A leucine on one of the target's helices stood out at this site, because the starting binder gathered side chains from its first helix, a loop and its fifth helix around it. The target was a ribbon-helix-helix CopG domain-containing protein from an unclassified member of the Bicaudaviridae, and the binder was an 88-residue miniprotein.

Target sequence: MGKRIVSFRIERSAIELIDLKNQNRSSVIRDAINYLIQEGITNDDILKIALSIPIDEKKQASVKIDEETLDRLKQIAEENNIQVSELIRIAIWKLLLKEGAVSFAN

Starting binder sequence: NNLEKYEKFVDTVEKRLSDSLQKIFDKKVEEVIKKLPETISKVYEFLKKNGSAKPEDIAEEFGISVAEAYVVKYIVAKRLIKEEEKQQ

Structure prediction before any mutation:
């Protein structure tokens, strides 16, 4: 069972919010990924989440995940016509927005 | 004033879309125009009369998804901005 390091870009504020949880950063990111895979996601969900993300500077980040998990992410990304790196960003914000960290107001 | 609210919403949506997300959004815009022309018209009149509404409230009021409500509001806001520019 191999593990792969996957790179992605994400808002600086997302990393700050993760770090406030007093948990291992990579563990939180893996939890977000697994939650997205278990629940599933649609294009409508992706748009709703993306349009709710605060505007902020993006930073490079990485996460180590099982090859099986990466294969599932690739499948979901392909089904939704987005990059795996974008799907990871969406997964993280899906978790953070569920927890009430940010809301879209207009 | 309502023009500033429409402009802020449009700008926010456009700033939040990456290149790959832009493609998904554009496809959704085309879909909404085809499938929800009456809803677009109703939301246009609603915003013109009432000024502003959150996408979540539009979704609930008009029986559409939140994603559809973002798109409908985007279309309507752009239309209202263009109308104000012509009246100058």
């Amino acid at each position: 069972m191999g593990k792969r390091i996957v790179s992605f870009r994400i808002e600086r504020s997302a990393i700050e919010l993760i770090d406030l949880k007093n948990q291992n950063r990579s563990s939180v990111i893996r939890d977000a990924i697994n939650y997205l895979i278990q629940e599933g996601i649609t294009n409508d969900d992706i748009l709703k989440i993306a349009l709710s993300i605060p505007i902020d500077e993006k930073k490079q980040a990485s996460v180590k995940i099982d090859e099986e998990t990466l294969d599932r992410l690739k499948q979901i990304a392909e089904e939704n016509n987005i990059q795996v790196s974008e799907l990871i960003r969406i997964a993280i914000w899906k978790l953070l927005l569920k927890e009430g960290a940010v809301s879209f107001a207009n | 004033n309502n023009l500033e609210k429409y402009e802020k919403f449009v700008d926010t949506v456009e700033k939040r879309l990456s290149d790959s997300l832009q493609k998904i959004f554009d496809k959704k815009v085309e879909e909404v125009i085809k499938k929800l022309p009456e809803t677009i018209s109703k939301v246009y009149e609603f915003l013109k009369k009432n000024g502003s509404a959150k996408p979540e409230d539009i979704a609930e009021e008009f029986g559409i998804s939140v994603a559809e409500a973002y798109v409908v509001k985007y279309i309507v806001a752009k239309r209202l901005i263009k109308e104000e520019e012509k009246q100058q």

All structures and binding outcomes described here were computed, and none was measured.

That leucine was the target's Leu51, and the binder met it with Val13, Arg16, Leu17 and Tyr70. Nearby, the binder's second helix lay against the target's Leu47, Ala50 and Ile82, with the acidic Asp44 and Glu86 at the margins. Every substitution below was made in the binder, and each mutant was compared with the parent, meaning the best design up to that point.

The predicted affinity conferred by Ile24Met exceeded that of the starting design. In the second helix, isoleucine had rested against the target's Asn43, Leu47 and Ile82. Methionine kept Asn43 and Leu47 but exchanged Ile82 for Ile46. Its longer, unbranched side chain may have followed this largely nonpolar surface more closely. This mutant became the parent.

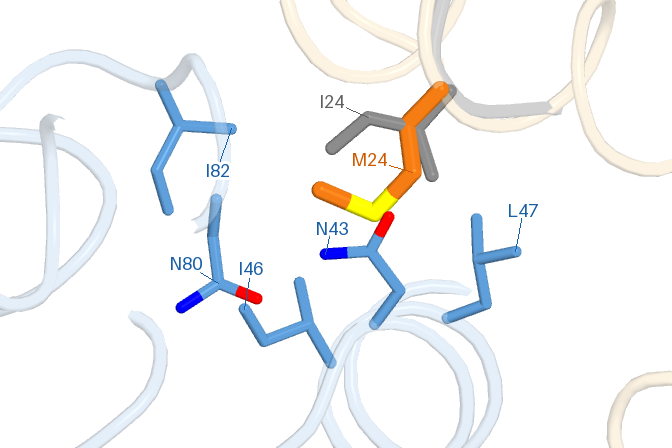
Ile24Met, with the old side chain in gray, the new one in orange and the target's Asn43, Ile46, Leu47, Asn80 and Ile82 in blue. These views use one predicted model apiece and draw its polar contacts as dashes; the discussion ignores those that don't recur across predictions.

Leu21Asn was annotated as probably a worse binder. Leucine, also in the second helix, had lain against the target's Ala50 and Glu86. Asparagine made a hydrogen bond to Glu86 but left Ala50. A polar group must shed water to form such a bond, so the exchange probably did not repay the lost hydrophobic contact.

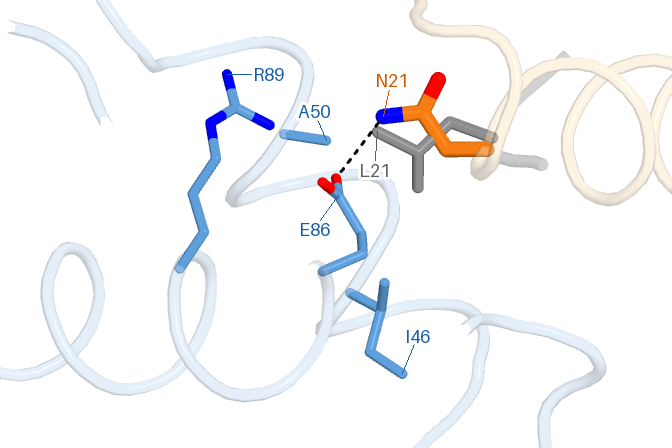
Leu21Asn beside the target's Ile46, Ala50, Glu86 and Arg89.

With Met24Phe/Tyr70Ile, predicted binding went down sharply. Phenylalanine kept methionine's partners and added the target's Ile82, while Ile70 in the fifth helix retained Leu51 and reached Phe104. New hydrogen bonds formed to the target's Asn106, but the binder's Arg16 lost its bond to the Ile53 backbone, and Val66 left the target's Lys48. The new side chains may have shifted the binder, though neither could be blamed separately.

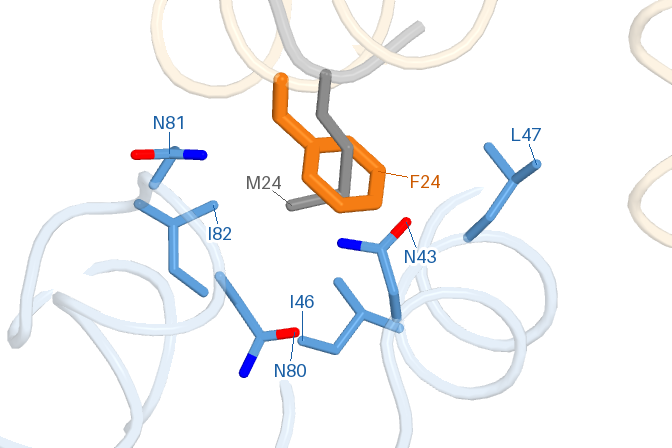
Met24Phe among the target's Asn43, Ile46, Leu47, Asn80, Asn81 and Ile82.

Given Leu17Tyr/Pro55Ala, the expected binding was greatly diminished. Leu17, in the loop after the first helix, had touched only the target's Leu51. Tyrosine added Leu47 and Ala50 and hydrogen-bonded to the Leu47 backbone. In the fourth helix, Ala55 made a backbone hydrogen bond to the target's Asn106, which proline had only grazed, while the binder's Ser65 lost its bond to Asp44. These mostly added contacts did not explain so large a drop.

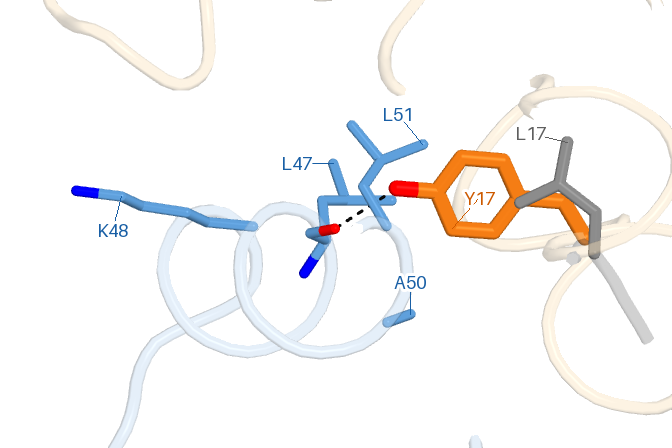
Leu17Tyr beside the target's Leu47, Lys48, Ala50 and Leu51.

The predicted outcome for Met24Ile/Leu36Gly, relative to the parent, was a loss. Isoleucine returned to the target's Ile82 and gave up Ile46, undoing the earlier improvement. Loop position 36 had no lasting contact with the target as either leucine or glycine. The reversion offered a sufficient explanation, although glycine might also have loosened the binder's fold.

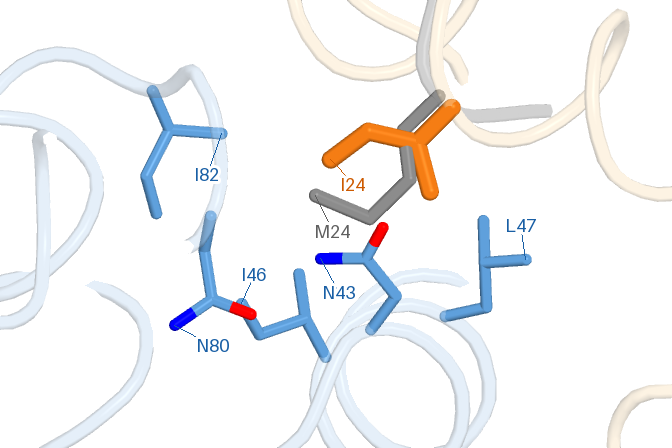
Met24Ile among the target's Asn43, Ile46, Leu47, Asn80 and Ile82.

For Lys15Arg/Arg16Gln, the computed verdict was a loss. Both positions lay in the first helix. Arg15 leaned on the target's Ile55 as lysine had, and Gln16 preserved arginine's contact with Leu51 and its hydrogen bonds to the backbone of Leu51 and Ile53. With the same partners retained, the cause was unclear. One possibility was that a neutral amide held backbone carbonyls less firmly than a charged guanidinium group.

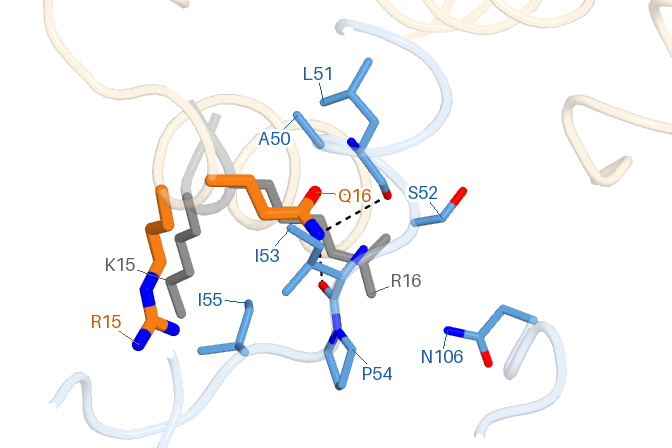
Arg16Gln and Lys15Arg along the target's stretch from Ala50 to Ile55, with Asn106 also drawn.

The predicted affinity of Arg16Tyr/Leu21Asp trailed far behind the parent's. No reliable binding arrangement emerged, so new contacts could not be assigned. The mutant removed both the arginine that held the target's backbone and the leucine that covered Ala50. In the parent's arrangement, aspartate would also have sat near the target's Glu86, where repulsion was plausible.

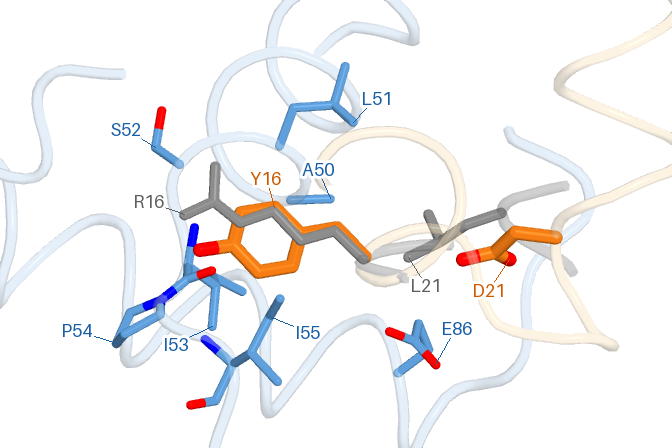
Arg16Tyr/Leu21Asp laid onto the parent's pose, with the target's Ala50 to Ile55 and Glu86.

Phe25Met probably made a weaker binder, by prediction. From the second helix, the parent's phenylalanine spanned the target's Leu47 and Leu51, whereas methionine reached only Leu47. The broad ring appeared better suited to bridging these leucines, which lay a helical turn apart. The side chain that had helped at position 24 thus did not suit its neighbor.

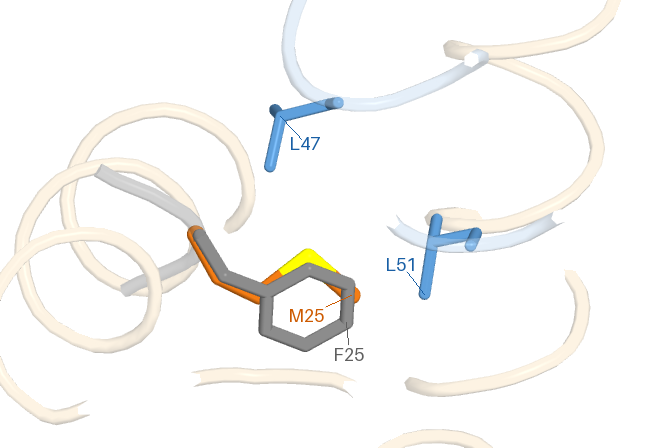
Phe25Met beside the target's Leu47 and Leu51.

When Leu17His was introduced, modelled binding fell steeply. Leucine had sat against the target's Leu51, but histidine scarcely reached it, and the binder's Ser65 again lost its hydrogen bond to Asp44. This lone substitution suggested that a polar ring was a poor replacement for an aliphatic side chain here, in keeping with the earlier mutant carrying tyrosine.

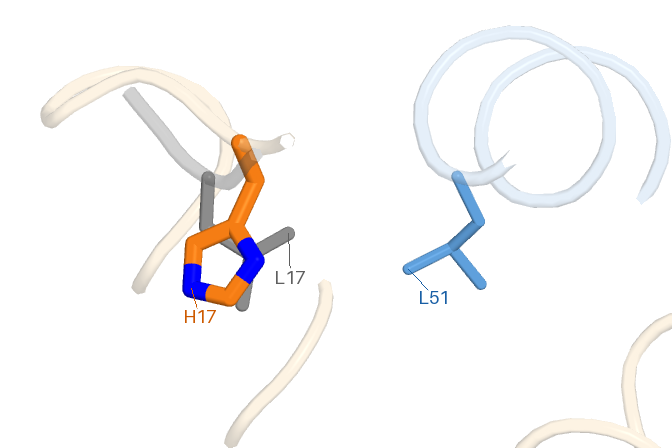
Leu17His next to the target's Leu51.

For Arg16Val/Leu21Glu, much poorer binding was expected. Valine touched the target's Leu51 and Ile55, but its side chain could not replace arginine's hydrogen bonds to the target backbone. Glu21 stayed against Ala50 and formed a salt bridge with the target's Arg89, and the binder's Ser20 bonded to Glu86 as Ser65 let go of Asp44. The new polar pairings evidently did not offset the combined cost.

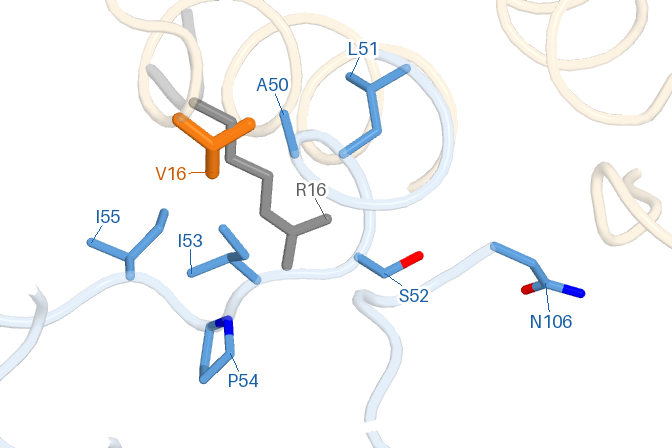
Arg16Val near the target's Ala50 to Ile55 and Asn106.

Set against the parent, Leu21Arg/Tyr70Leu was a large predicted loss. The original side chains had covered the target's Ala50, Glu86 and Leu51, but the mutant could not be placed on the target with confidence. Arginine might have seemed a natural partner for Glu86, yet a positive charge at position 21 fared poorly, as negative ones had. The accompanying substitution kept the cause uncertain.

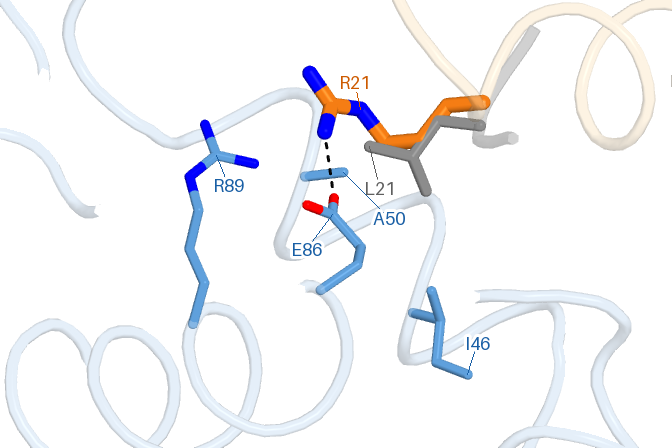
Leu21Arg near the target's Ile46, Ala50, Glu86 and Arg89.

Ser20Gly/Lys23Arg received a computed verdict of gain. In the second helix, serine had only brushed the target's Asn81, Ile82 and Glu86, and lysine had made no lasting contact. Gly20 now hydrogen-bonded to Glu86 through its backbone, and Arg23 reached the backbone of Asn81, although Leu21 slipped off Glu86. Removing a side chain may have let the main chain approach, but the credit belonged to the pair. Both were carried into the new parent.

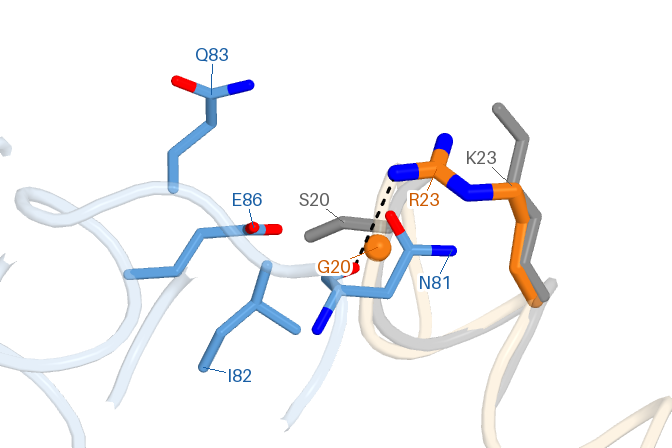
Ser20Gly and Lys23Arg facing the target's Asn81, Ile82, Gln83 and Glu86.

The affinity computed for Lys28His/Lys73Arg fell well short of the new parent's. Lys28, in the second helix, had formed a salt bridge with the target's Asp44 and lain across Leu47. The shorter, mostly uncharged histidine did neither and touched Asn43 instead. Gly20 also lost Glu86, and Leu21 lost Ala50. Position 73 in the fifth helix merely skimmed the target's Asn106 either way, making the broken salt bridge the likelier cause.

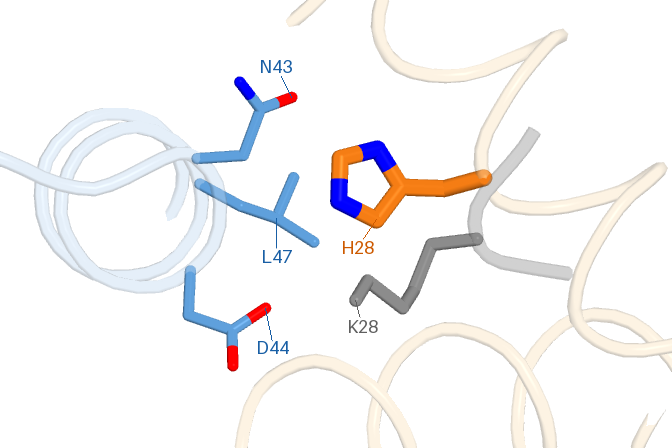
Lys28His beside the target's Asn43, Asp44 and Leu47.

Phe25Trp/Val66Thr/Ala67Asn/Tyr70Ser was predicted to be a worse binder. Tryptophan still spanned the target's Leu47 and Leu51. In the fifth helix, Thr66 lost the target's Lys48, Ser70 nearly lost Leu51, and Asn67 traded alanine's packing against Asp44 for a bond to its backbone and contact with Lys48. The binder's Asp19 gained a salt bridge to Lys58, but the hydrogen bonds from Gly20 and Arg23 disappeared. Reduced nonpolar coverage may have contributed.

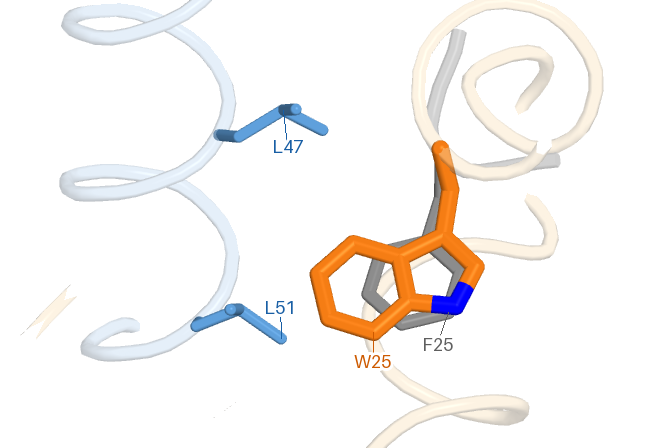
Phe25Trp against the target's Leu47 and Leu51.

With Ser18Gln/Asp19Lys/Gly20Arg/Met24Leu, predicted binding went down. In the loop, Gln18 hydrogen-bonded to the target's Lys58, and Lys19 removed an acid from beside Glu86 without finding a partner. Arg20 replaced glycine's backbone bond with a salt bridge to Glu86, but brought positive charge close to Lys58. Leu24 missed the target's Asn80, which methionine reached in this parent, while Leu21 left Ala50 and Arg23 left Asn81. No single cause could be separated out.

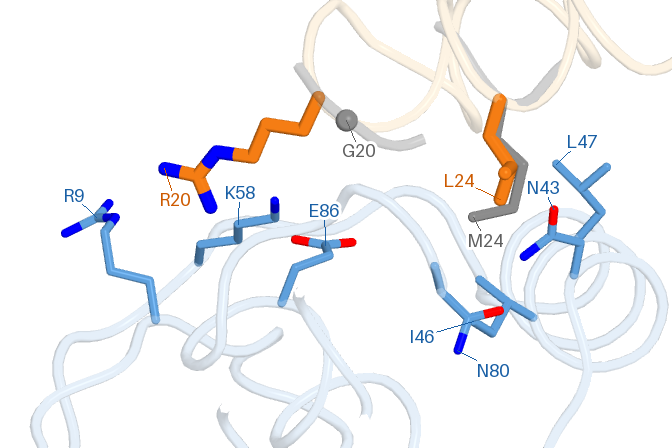
Met24Leu and Gly20Arg with the target's Arg9, Asn43, Ile46, Leu47, Lys58, Asn80 and Glu86.

Given Ser18His, the expected binding was severely diminished. Serine had made only a glancing contact with the target's Glu86, and histidine did no more with Lys58. Elsewhere some packing was added, but Gly20 and Arg23 lost their hydrogen bonds to Glu86 and Asn81. The bulkier residue may have reshaped the loop, showing how a position with little direct contact could still matter.

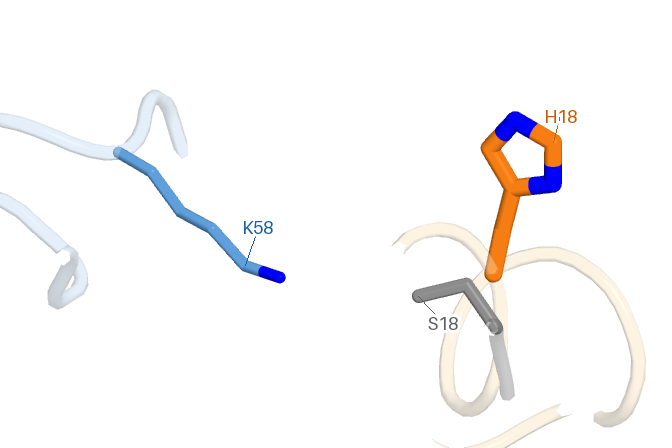
Ser18His near the target's Lys58.

Compared with the parent, Val13Leu came out as a heavy predicted loss. Both side chains met the target's Leu51 from the first helix, and the binder's Thr12 and Pro55 even gained contacts with Ile55 and Asn106, respectively. The contacts did not account for the result, though the extra carbon may have crowded the cluster around Leu51.

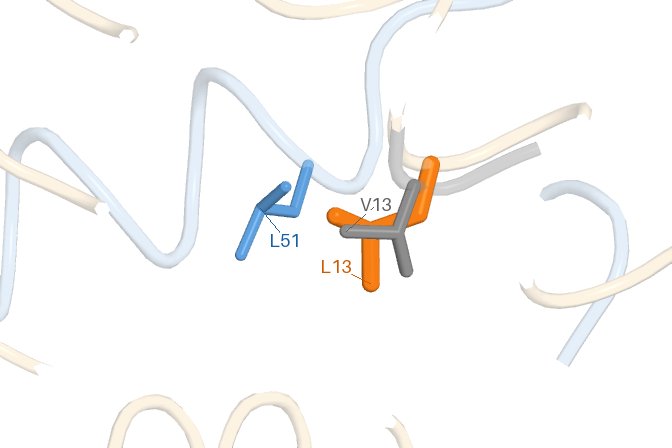
Val13Leu against the target's Leu51.

For Lys15Ala, the modelled verdict was a loss. Lysine had rested on the target's Ile55, which alanine could hardly reach, and Gly20 lost its bond to Glu86. Lysine carries a hydrocarbon stalk beneath its charge, and that stalk probably supplied useful packing.

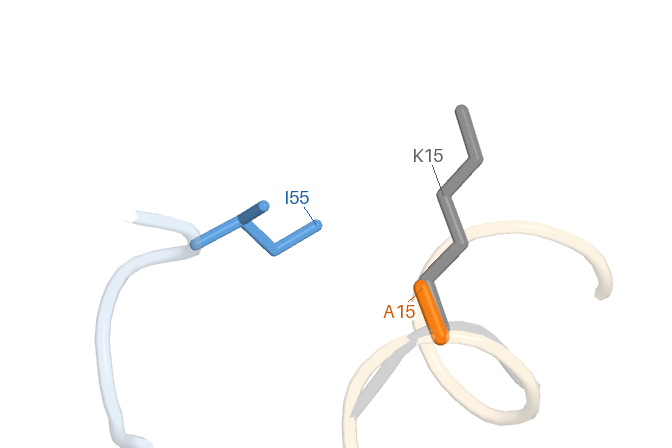
Lys15Ala beside the target's Ile55.

The predicted affinity conferred by Thr12Gly/Asp19Gly/Lys48Ala/Tyr70Met surpassed the parent's. Gly19 removed a negative charge from near the target's Glu86, plausibly easing repulsion, and Met70 kept tyrosine's contact with Leu51. Gly12 gave up a faint touch on the target's Ile55, which Arg16 now packed against, while Arg23 lost its bond to Asn81. The binder's position 48, in the third helix, had no stable target contact before or after. All four substitutions were kept, with their individual contributions unresolved.

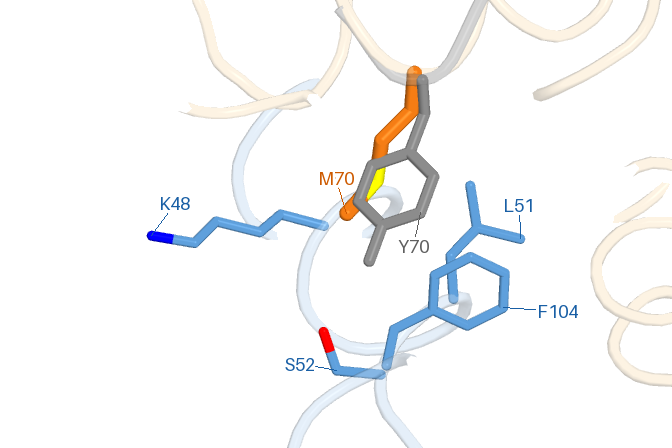
Tyr70Met among the target's Lys48, Leu51, Ser52 and Phe104.

This mutant was the best design overall. It carried Thr12Gly/Asp19Gly/Ser20Gly/Lys23Arg/Ile24Met/Lys48Ala/Tyr70Met, had a confidently modelled interface, and was predicted to bind far better than the starting design.

Final binder sequence: NNLEKYEKFVDGVEKRLSGGLQRMFDKKVEEVIKKLPETISKVYEFLAKNGSAKPEDIAEEFGISVAEAMVVKYIVAKRLIKEEEKQQ

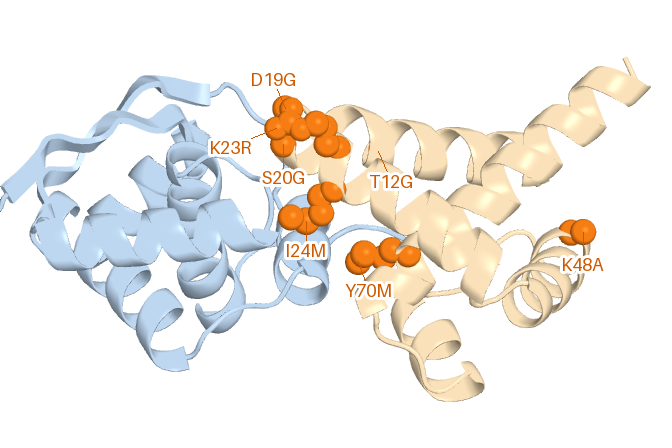
The final complex, with the target in pale blue, the binder in pale orange and the side chains that differ from the start as orange spheres.

The predictions favored a closely fitted hydrophobic cover over the target's Leu47, Ala50 and Leu51. On the binder, this meant small valine at 13, leucines at 17 and 21, flexible methionine at 24 and an aromatic ring at 25, with methionine accommodated at 70. Around that core, they favored long basic side chains: Lys15 lying on the target's Ile55, Arg16 bonding to the backbone of Leu51 and Ile53, and Lys28 pairing with Asp44. Near the target's Glu86, the best design used small residues, with Ser18, Gly19 and a Gly20 whose backbone supplied a hydrogen bond.

The predictions disfavored extra bulk at binder positions 13 and 18, polar rings at 17, and polar or charged side chains at 21. Every mutant that replaced Arg16 or Lys28 also fared worse, although always alongside another substitution. Above all, they gave no support to trading the fit over the target's leucines and Ala50 for an extra hydrogen bond or salt bridge.